The target is a bacterial DRBM domain-containing protein.

Target sequence: MNTLSYLQFFEGLAEKMQGSFSTERVSSKLVHPGDDGVQYTYRCWFEDNDISVVGQGQSRKEALHSLYRKLHKFS

Starting antibody Fv, numbered sequentially along each chain: VH: QVQLVQSGAEVKKPGSSVKVSCKTSGGTDTNYSINWVRQAPGQGPEWMGRVKLDSGAANYAQKFQGRITITADKSTSTAYMELSSLTSEDTAIYYCARVGKRERDRYFAYWGQGTLVTVSS VL: QSVLTQPPSASGTPGQRVTISCSGSSSDSDYPNINWYQHLPGTAPKLLMSSGDKRASGVPARFSGSKSGTSASLAISGLRSEDEADYYCASVGNILNPMVFGGGTKLTVL

Folding the sequences together gives this model.
Amino acid sequence: MNTLSYLQFFEGLAEKMQGSFSTERVSSKLVHPGDDGVQYTYRCWFEDNDISVVGQGQSRKEALHSLYRKLHKFS
Amino acid sequence: QVQLVQSGAEVKKPGSSVKVSCKTSGGTDTNYSINWVRQAPGQGPEWMGRVKLDSGAANYAQKFQGRITITADKSTSTAYMELSSLTSEDTAIYYCARVGKRERDRYFAYWGQGTLVTVSS
Amino acid sequence: QSVLTQPPSASGTPGQRVTISCSGSSSDSDYPNINWYQHLPGTAPKLLMSSGDKRASGVPARFSGSKSGTSASLAISGLRSEDEADYYCASVGNILNPMVFGGGTKLTVL
């Protein structure tokens, strides 16, 4: 499933459930001598007033897939 | 102050249905769901489903799909949970609850007093 | 589905400090916020802690919580007979089971 298909699924579910879908990128530093690189954790959220469900991974697509596994039965 | 008041205890025979009510009052926020949680003897609490009071949209735990119906009456601020095909394993205290939230955290901040449903022959 | 594991029982004497653990299996929740509930028989459950370590309004300061990864701990210091109750941890699950509860810990005050 590509990124667009995930986004279409989540936006459709948000409309159906009167909820919201959002994404974020959380930075963290790599622990290596002399390395100043930034490693990112990608998260996406499906929420309403009563439910907050997260998917995460080391890429945007992994985060979308993680969330999709939790939500696909409601399509 | 938010309050949830449930209907009284019930005794049911196997194979029948039960319908429990939960009337909400107090507070200024009307955009919320009523959640249903039960607790059988010797077990932890178990989420059953919820209904959005404004729209009547509901979702159910997979375990109860096919025999649970949760509805709302917006004009009376009352939710109803109906569980069919009862067995002795459905003997429990049934609670309604309303979620509080802080940032992305969700928790049951307000609870009804509970309704004991006893299923016996 | 996430599973929250608690010891089935715990005990202590008045004035003692007791802890109740809650550990989750990693399945559907990669960002757990652990909440704690106290349940006195014959009453509604009561929220004690949210987000692992945030005490709910009106809860005595002798109740405290901590979290580390997918695990959490509830501590009760200065144990009193009124603390004898069932204690449940809970976390956010998924839309099919949005609140996952532990099996509970029965606390006995000796």

All structures and binding outcomes here are predictions, with no experimental measurements behind them.

The first mutant, VH R50V/R104L, ranks far lower than the starting design. VH Arg50 forms salt bridges with target Asp48 and Asp50, and VH Arg104 pairs with target Glu47 while lying against Trp45. The mutant has no reliable pose, but removing positive charge opposite this acidic patch is a likely cause.

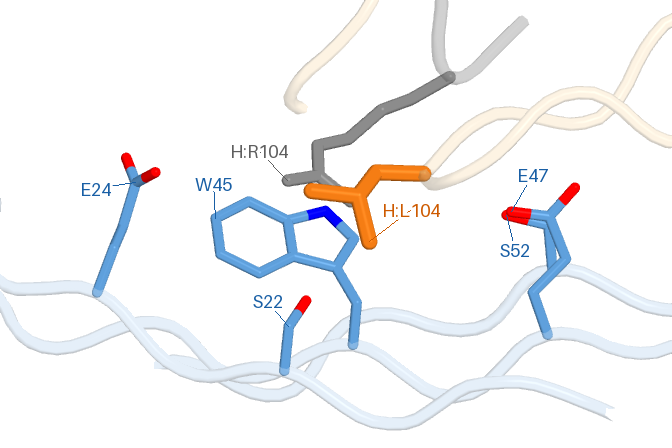
VH R104L near target Trp45, Glu47 and Ser52, with the old side chain gray, the new one orange and target residues blue. Here and below, any dashes link polar atoms that lie close in one sampled model; the text counts only contacts that most of the models share.

VH N59S with VL S27G/G93T underperforms badly in silico. VH Asn59 only grazes target Met17, VL Gly93 grazes target Val53, and VL Ser27 has no lasting contact. The mutant cannot be placed with confidence, and such faint contacts don't explain the drop.

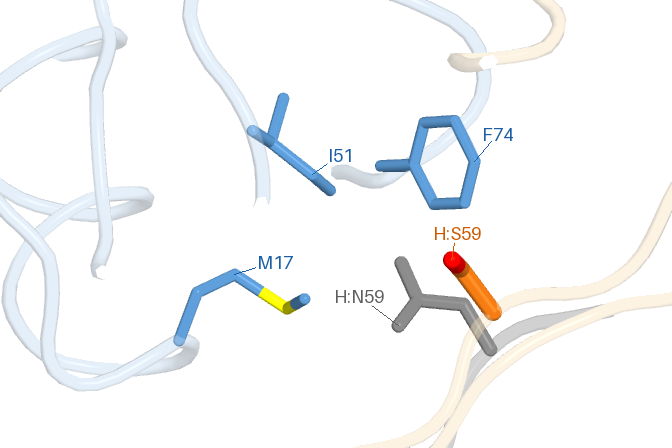
VH N59S, overlaid on the earlier pose, near target Met17, Ile51 and Phe74.

With VH R50Y/K52R and VL L96F, predicted affinity decreases sharply. Tyrosine cannot reproduce the salt bridges of VH Arg50. The other mutations alter VH Lys52, which reaches target Asp48 and the Met17 backbone, and VL Leu96, which rests on target Phe74. The pose is uncertain, though the loss of Arg50 is again a suspect.

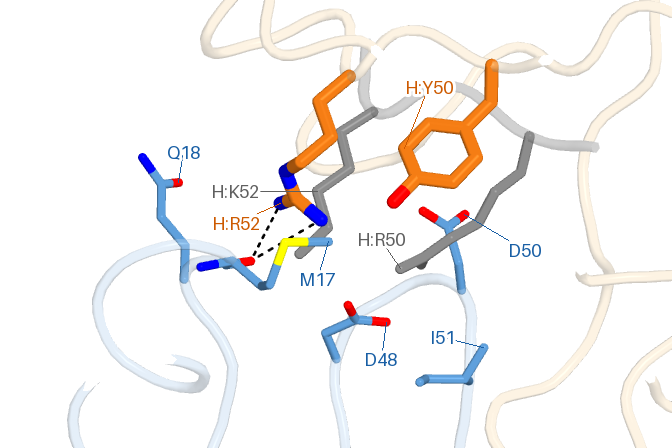
VH K52R and R50Y near target Met17, Gln18, Asp48 and Asp50.

VH N35K with VL D28Y ranks much lower. VH Asn35 sits at the edge of target Asp50, and VL Asp28 brushes target Arg69 and Lys70. No dependable pose emerges. The larger side chains may not fit, even though lysine's charge would complement an aspartate.

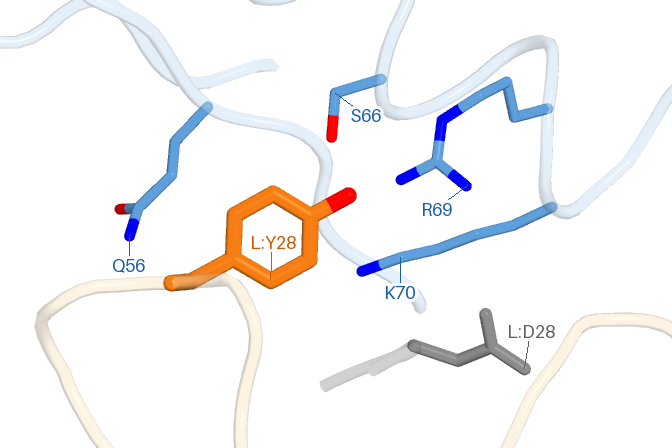
VL D28Y, overlaid on the earlier pose, near target Gln56, Arg69 and Lys70.

Next, VH Y32D/R106L with VL I95V underperforms in silico. VH Arg106 pairs with target Glu47 and hydrogen-bonds to the backbone of Asp48 and Asn49, which leucine cannot do. VL Ile95 nestles among target Phe46, Ile51, Leu71 and Phe74, where valine would fill less space. VH Asp32 also adds negative charge near target Asp50. With the pose unresolved, any of these could contribute.

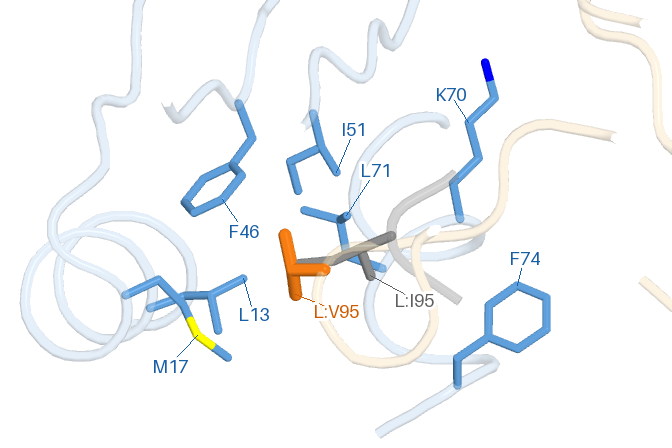
VL I95V among target Met17, Phe46, Ile51, Leu71 and Phe74.

Predicted affinity decreases for VH R106K with VL L96F, which also lacks a trustworthy pose. Lysine keeps the charge but not arginine's flat guanidinium group, which can donate hydrogen bonds in several directions. That may matter here, although the bulkier VL Phe96 near target Phe74 could also be responsible.

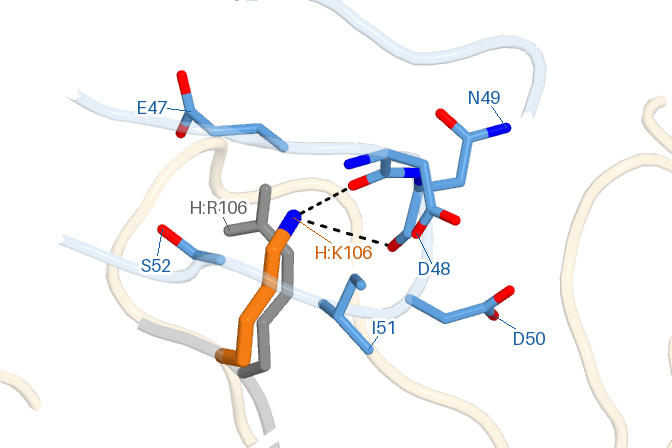
VH R106K beside the target stretch from Glu47 to Ser52.

VH K52R/R104H with VL S29E ranks higher and becomes the best design so far. VH His104 preserves the contacts with target Trp45 and Ser52, and replaces the Glu47 salt bridge with a hydrogen bond. Its ring plausibly suits a spot that is both aromatic and polar. VH Arg52 leaves target Met17 and Asp48 to hydrogen-bond with Gln18, and VH Asn31 gains a hydrogen bond to target Asn49. VL Glu29 makes no persistent contact. All three mutations carry forward, their separate contributions unknown.

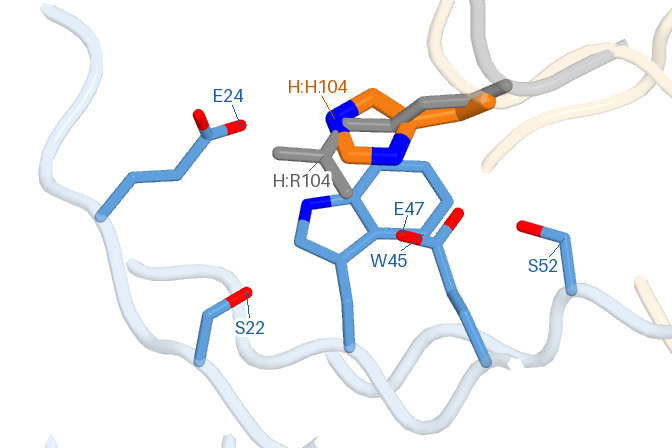
VH R104H near target Trp45, Glu47 and Ser52.

On this new background, VH R106N with VL D30T brings a large decrease in predicted affinity. Asparagine is neutral and probably too short for the VH Arg106 network, while threonine gives up the salt bridge from VL Asp30 to target Lys70. Either loss could matter, and the mutant's pose is unclear.

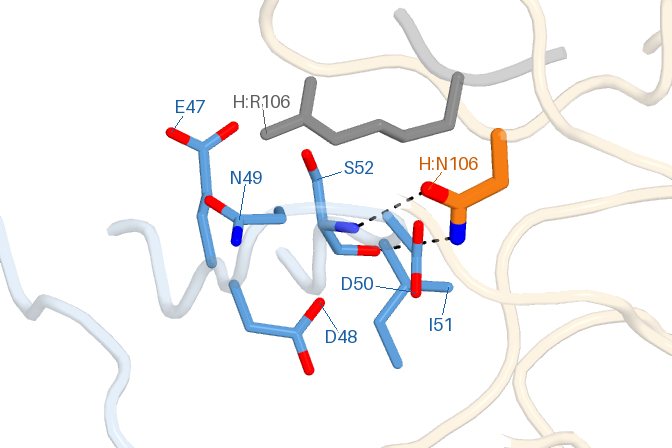
VH R106N beside target Glu47, Asp48, Asn49 and Asp50.

VH R106K with VL S27D ranks far below the best design so far, again without a settled pose. VL Ser27 has no regular contact to lose, so this strengthens the suspicion that charge alone is not enough at VH 106.

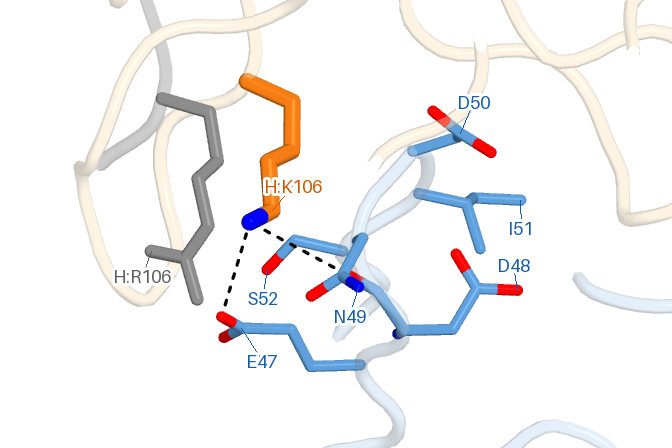
VH R106K alongside target residues Glu47 through Ser52.

VL D28F/N94V underperforms by a wide margin in silico. VL Val94 sits more closely against target Phe74 than asparagine does, and VL Leu96 picks up target Ser75. However, VL Phe28 loses aspartate's salt bridge to target Lys70, while VL Asp30 and Tyr31 slip off target Gln56 and Trp45. Disruption of CDR-L1 seems to outweigh the added hydrophobic contact.

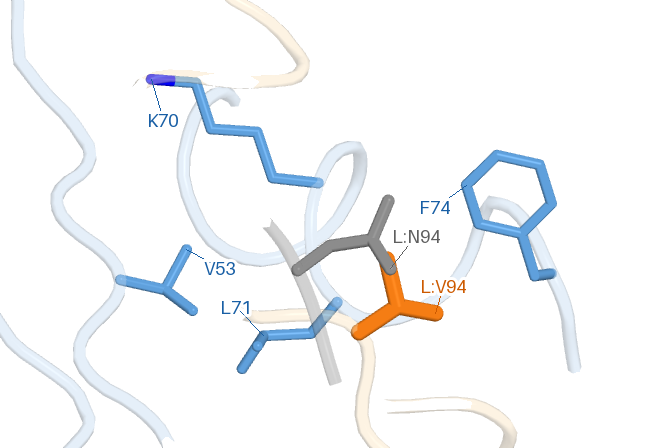
VL N94V near target Val53, Lys70, Leu71 and Phe74.

For VH R106D with VL V92P/L96P, predicted affinity decreases steeply. Aspartate puts a negative charge where arginine meets target Glu47, and the prolines may distort CDR-L3 near target Ser52 and Phe74. Without a credible pose, both explanations remain inferences.

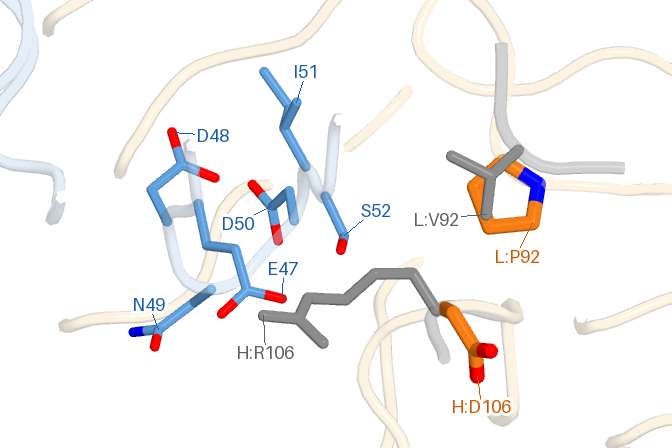
VH R106D and VL V92P, overlaid on the earlier pose, near target Glu47 through Ser52.

VH Y32M/R52S ranks about level with the best design so far and is not kept. VH Met32 loses tyrosine's contact with target Asn49, and VH Ser52 no longer reaches target Gln18. VH Asn31 rearranges against target Asn49 and Asp50, perhaps compensating, and the VL Asp28 salt bridge disappears. The contacts at VH 32 and 52 appear dispensable.

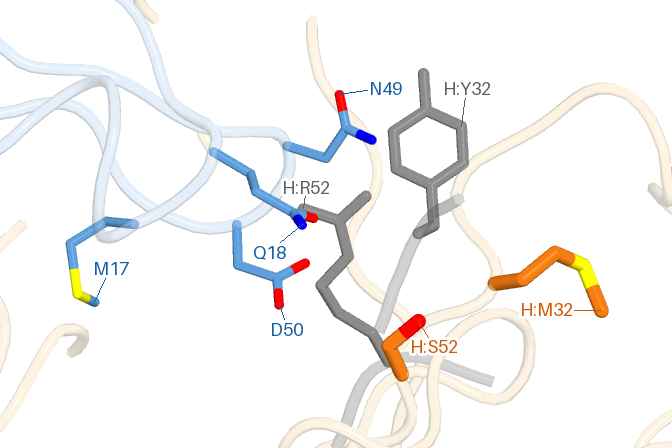
VH R52S and Y32M near target Met17, Gln18, Asn49 and Asp50.

VL P32V/V92N outperforms the best design so far in silico and takes its place. Where proline has no steady partner, VL Val32 lies against target Arg43 and Trp45, and VL Asn92 moves into fuller contact with target Ser52. Better coverage of these strands may explain the gain. It comes despite losing the VH Asn31 hydrogen bond to target Asn49 and the salt bridges of VH Arg106 and VL Asp28.

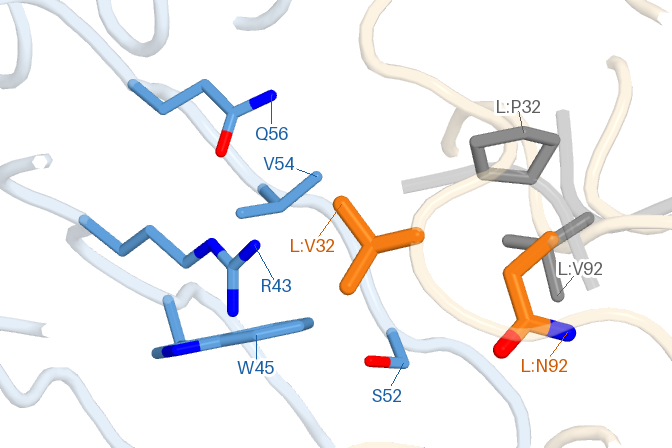
VL P32V and V92N near target Arg43, Trp45, Ser52 and Val54.

With VL L96D/M99F, predicted affinity increases, and both mutations carry forward. VL Asp96 keeps leucine's contact with target Phe74 and adds a salt bridge to Lys73, a natural match of charges. VL Phe99 only skims target Asp50 but may reshape its surroundings: VH Asn35 takes over from VH Ser33 in hydrogen-bonding to that aspartate, and VH Arg50 settles against target Asp50 and Ile51. VL Asn92 loosens from target Ser52.

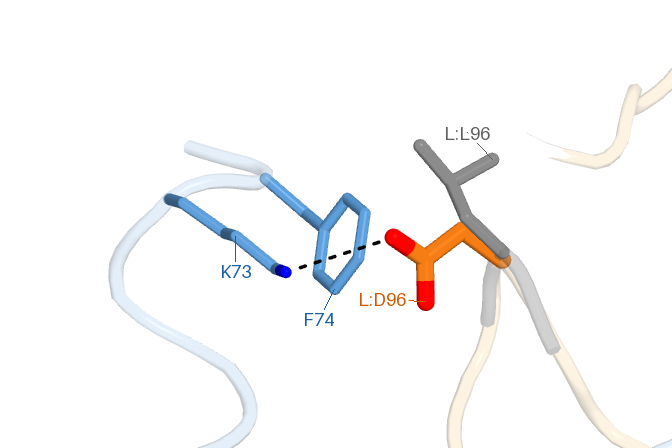
VL L96D beside target Lys73 and Phe74.

VL E29D/N92G ranks lower. The backbone hydrogen bond from VL Glu29 to target Gln56 fades to a glancing contact, and glycine loses the light touch on target Ser52. Further off, VH Arg50 loses its salt bridge to target Asp50, VL Val32 leaves target Val54, and VL Asn94 releases the target Lys70 backbone. These small side-chain changes seem to shift the wider interface.

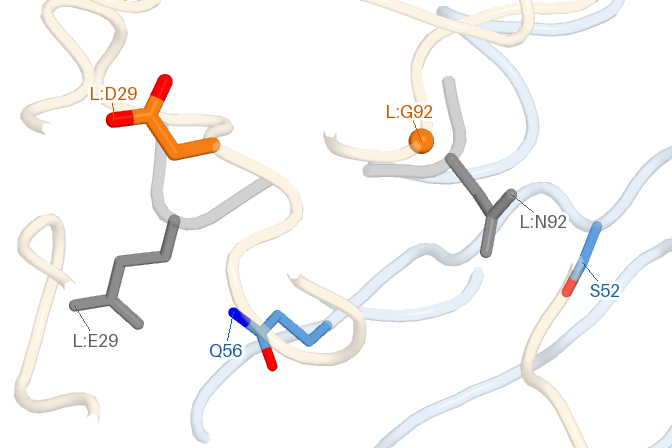
VL E29D and N92G near target Ser52 and Gln56.

The best design overall carries VH K52R/R104H and VL S29E/P32V/V92N/L96D/M99F. It ranks far higher than the start, and its interface is predicted with confidence.

Final sequence: VH: QVQLVQSGAEVKKPGSSVKVSCKTSGGTDTNYSINWVRQAPGQGPEWMGRVRLDSGAANYAQKFQGRITITADKSTSTAYMELSSLTSEDTAIYYCARVGKREHDRYFAYWGQGTLVTVSS VL: QSVLTQPPSASGTPGQRVTISCSGSSSDEDYVNINWYQHLPGTAPKLLMSSGDKRASGVPARFSGSKSGTSASLAISGLRSEDEADYYCASNGNIDNPFVFGGGTKLTVL

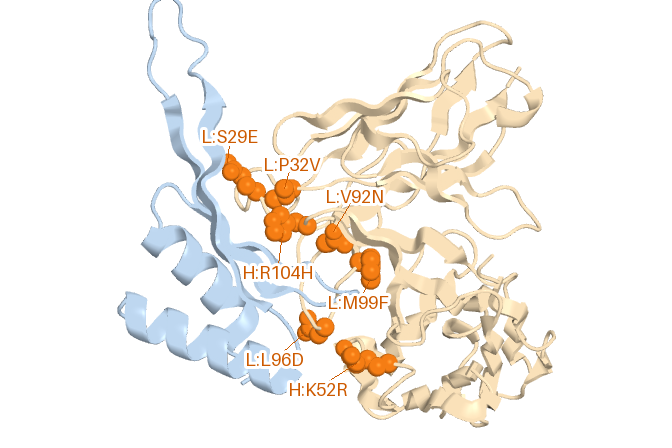
The final complex, with the target pale blue, the binder pale orange and side chains that differ from the start as orange spheres.

For this target, the predictions favor arginines at VH 50 and 106 facing the acidic stretch of Glu47, Asp48 and Asp50. VH Asn35 and Lys101 add hydrogen bonds to target Asp50 and Asn49. The neighboring strands suit histidine at VH 104, against target Trp45 and Glu47, and a compact hydrophobic valine at VL 32, against target Arg43, Trp45 and Val54.

VL Ile95 supplies the hydrophobic anchor among target Met17, Phe46, Ile51, Leu71 and Phe74, helped by VL Pro98. Around it, the models favor aspartates at VL 30 and 96 for target Lys70 and Lys73, along with backbone contacts involving VL Glu29 and Asn94.

The predictions argue against replacing either key arginine, even with lysine at VH 106, and against aromatics at VL 28 or phenylalanine at VL 96. VH 32 and 52 look more tolerant. Since every mutant combines several mutations, each of these preferences is an inference.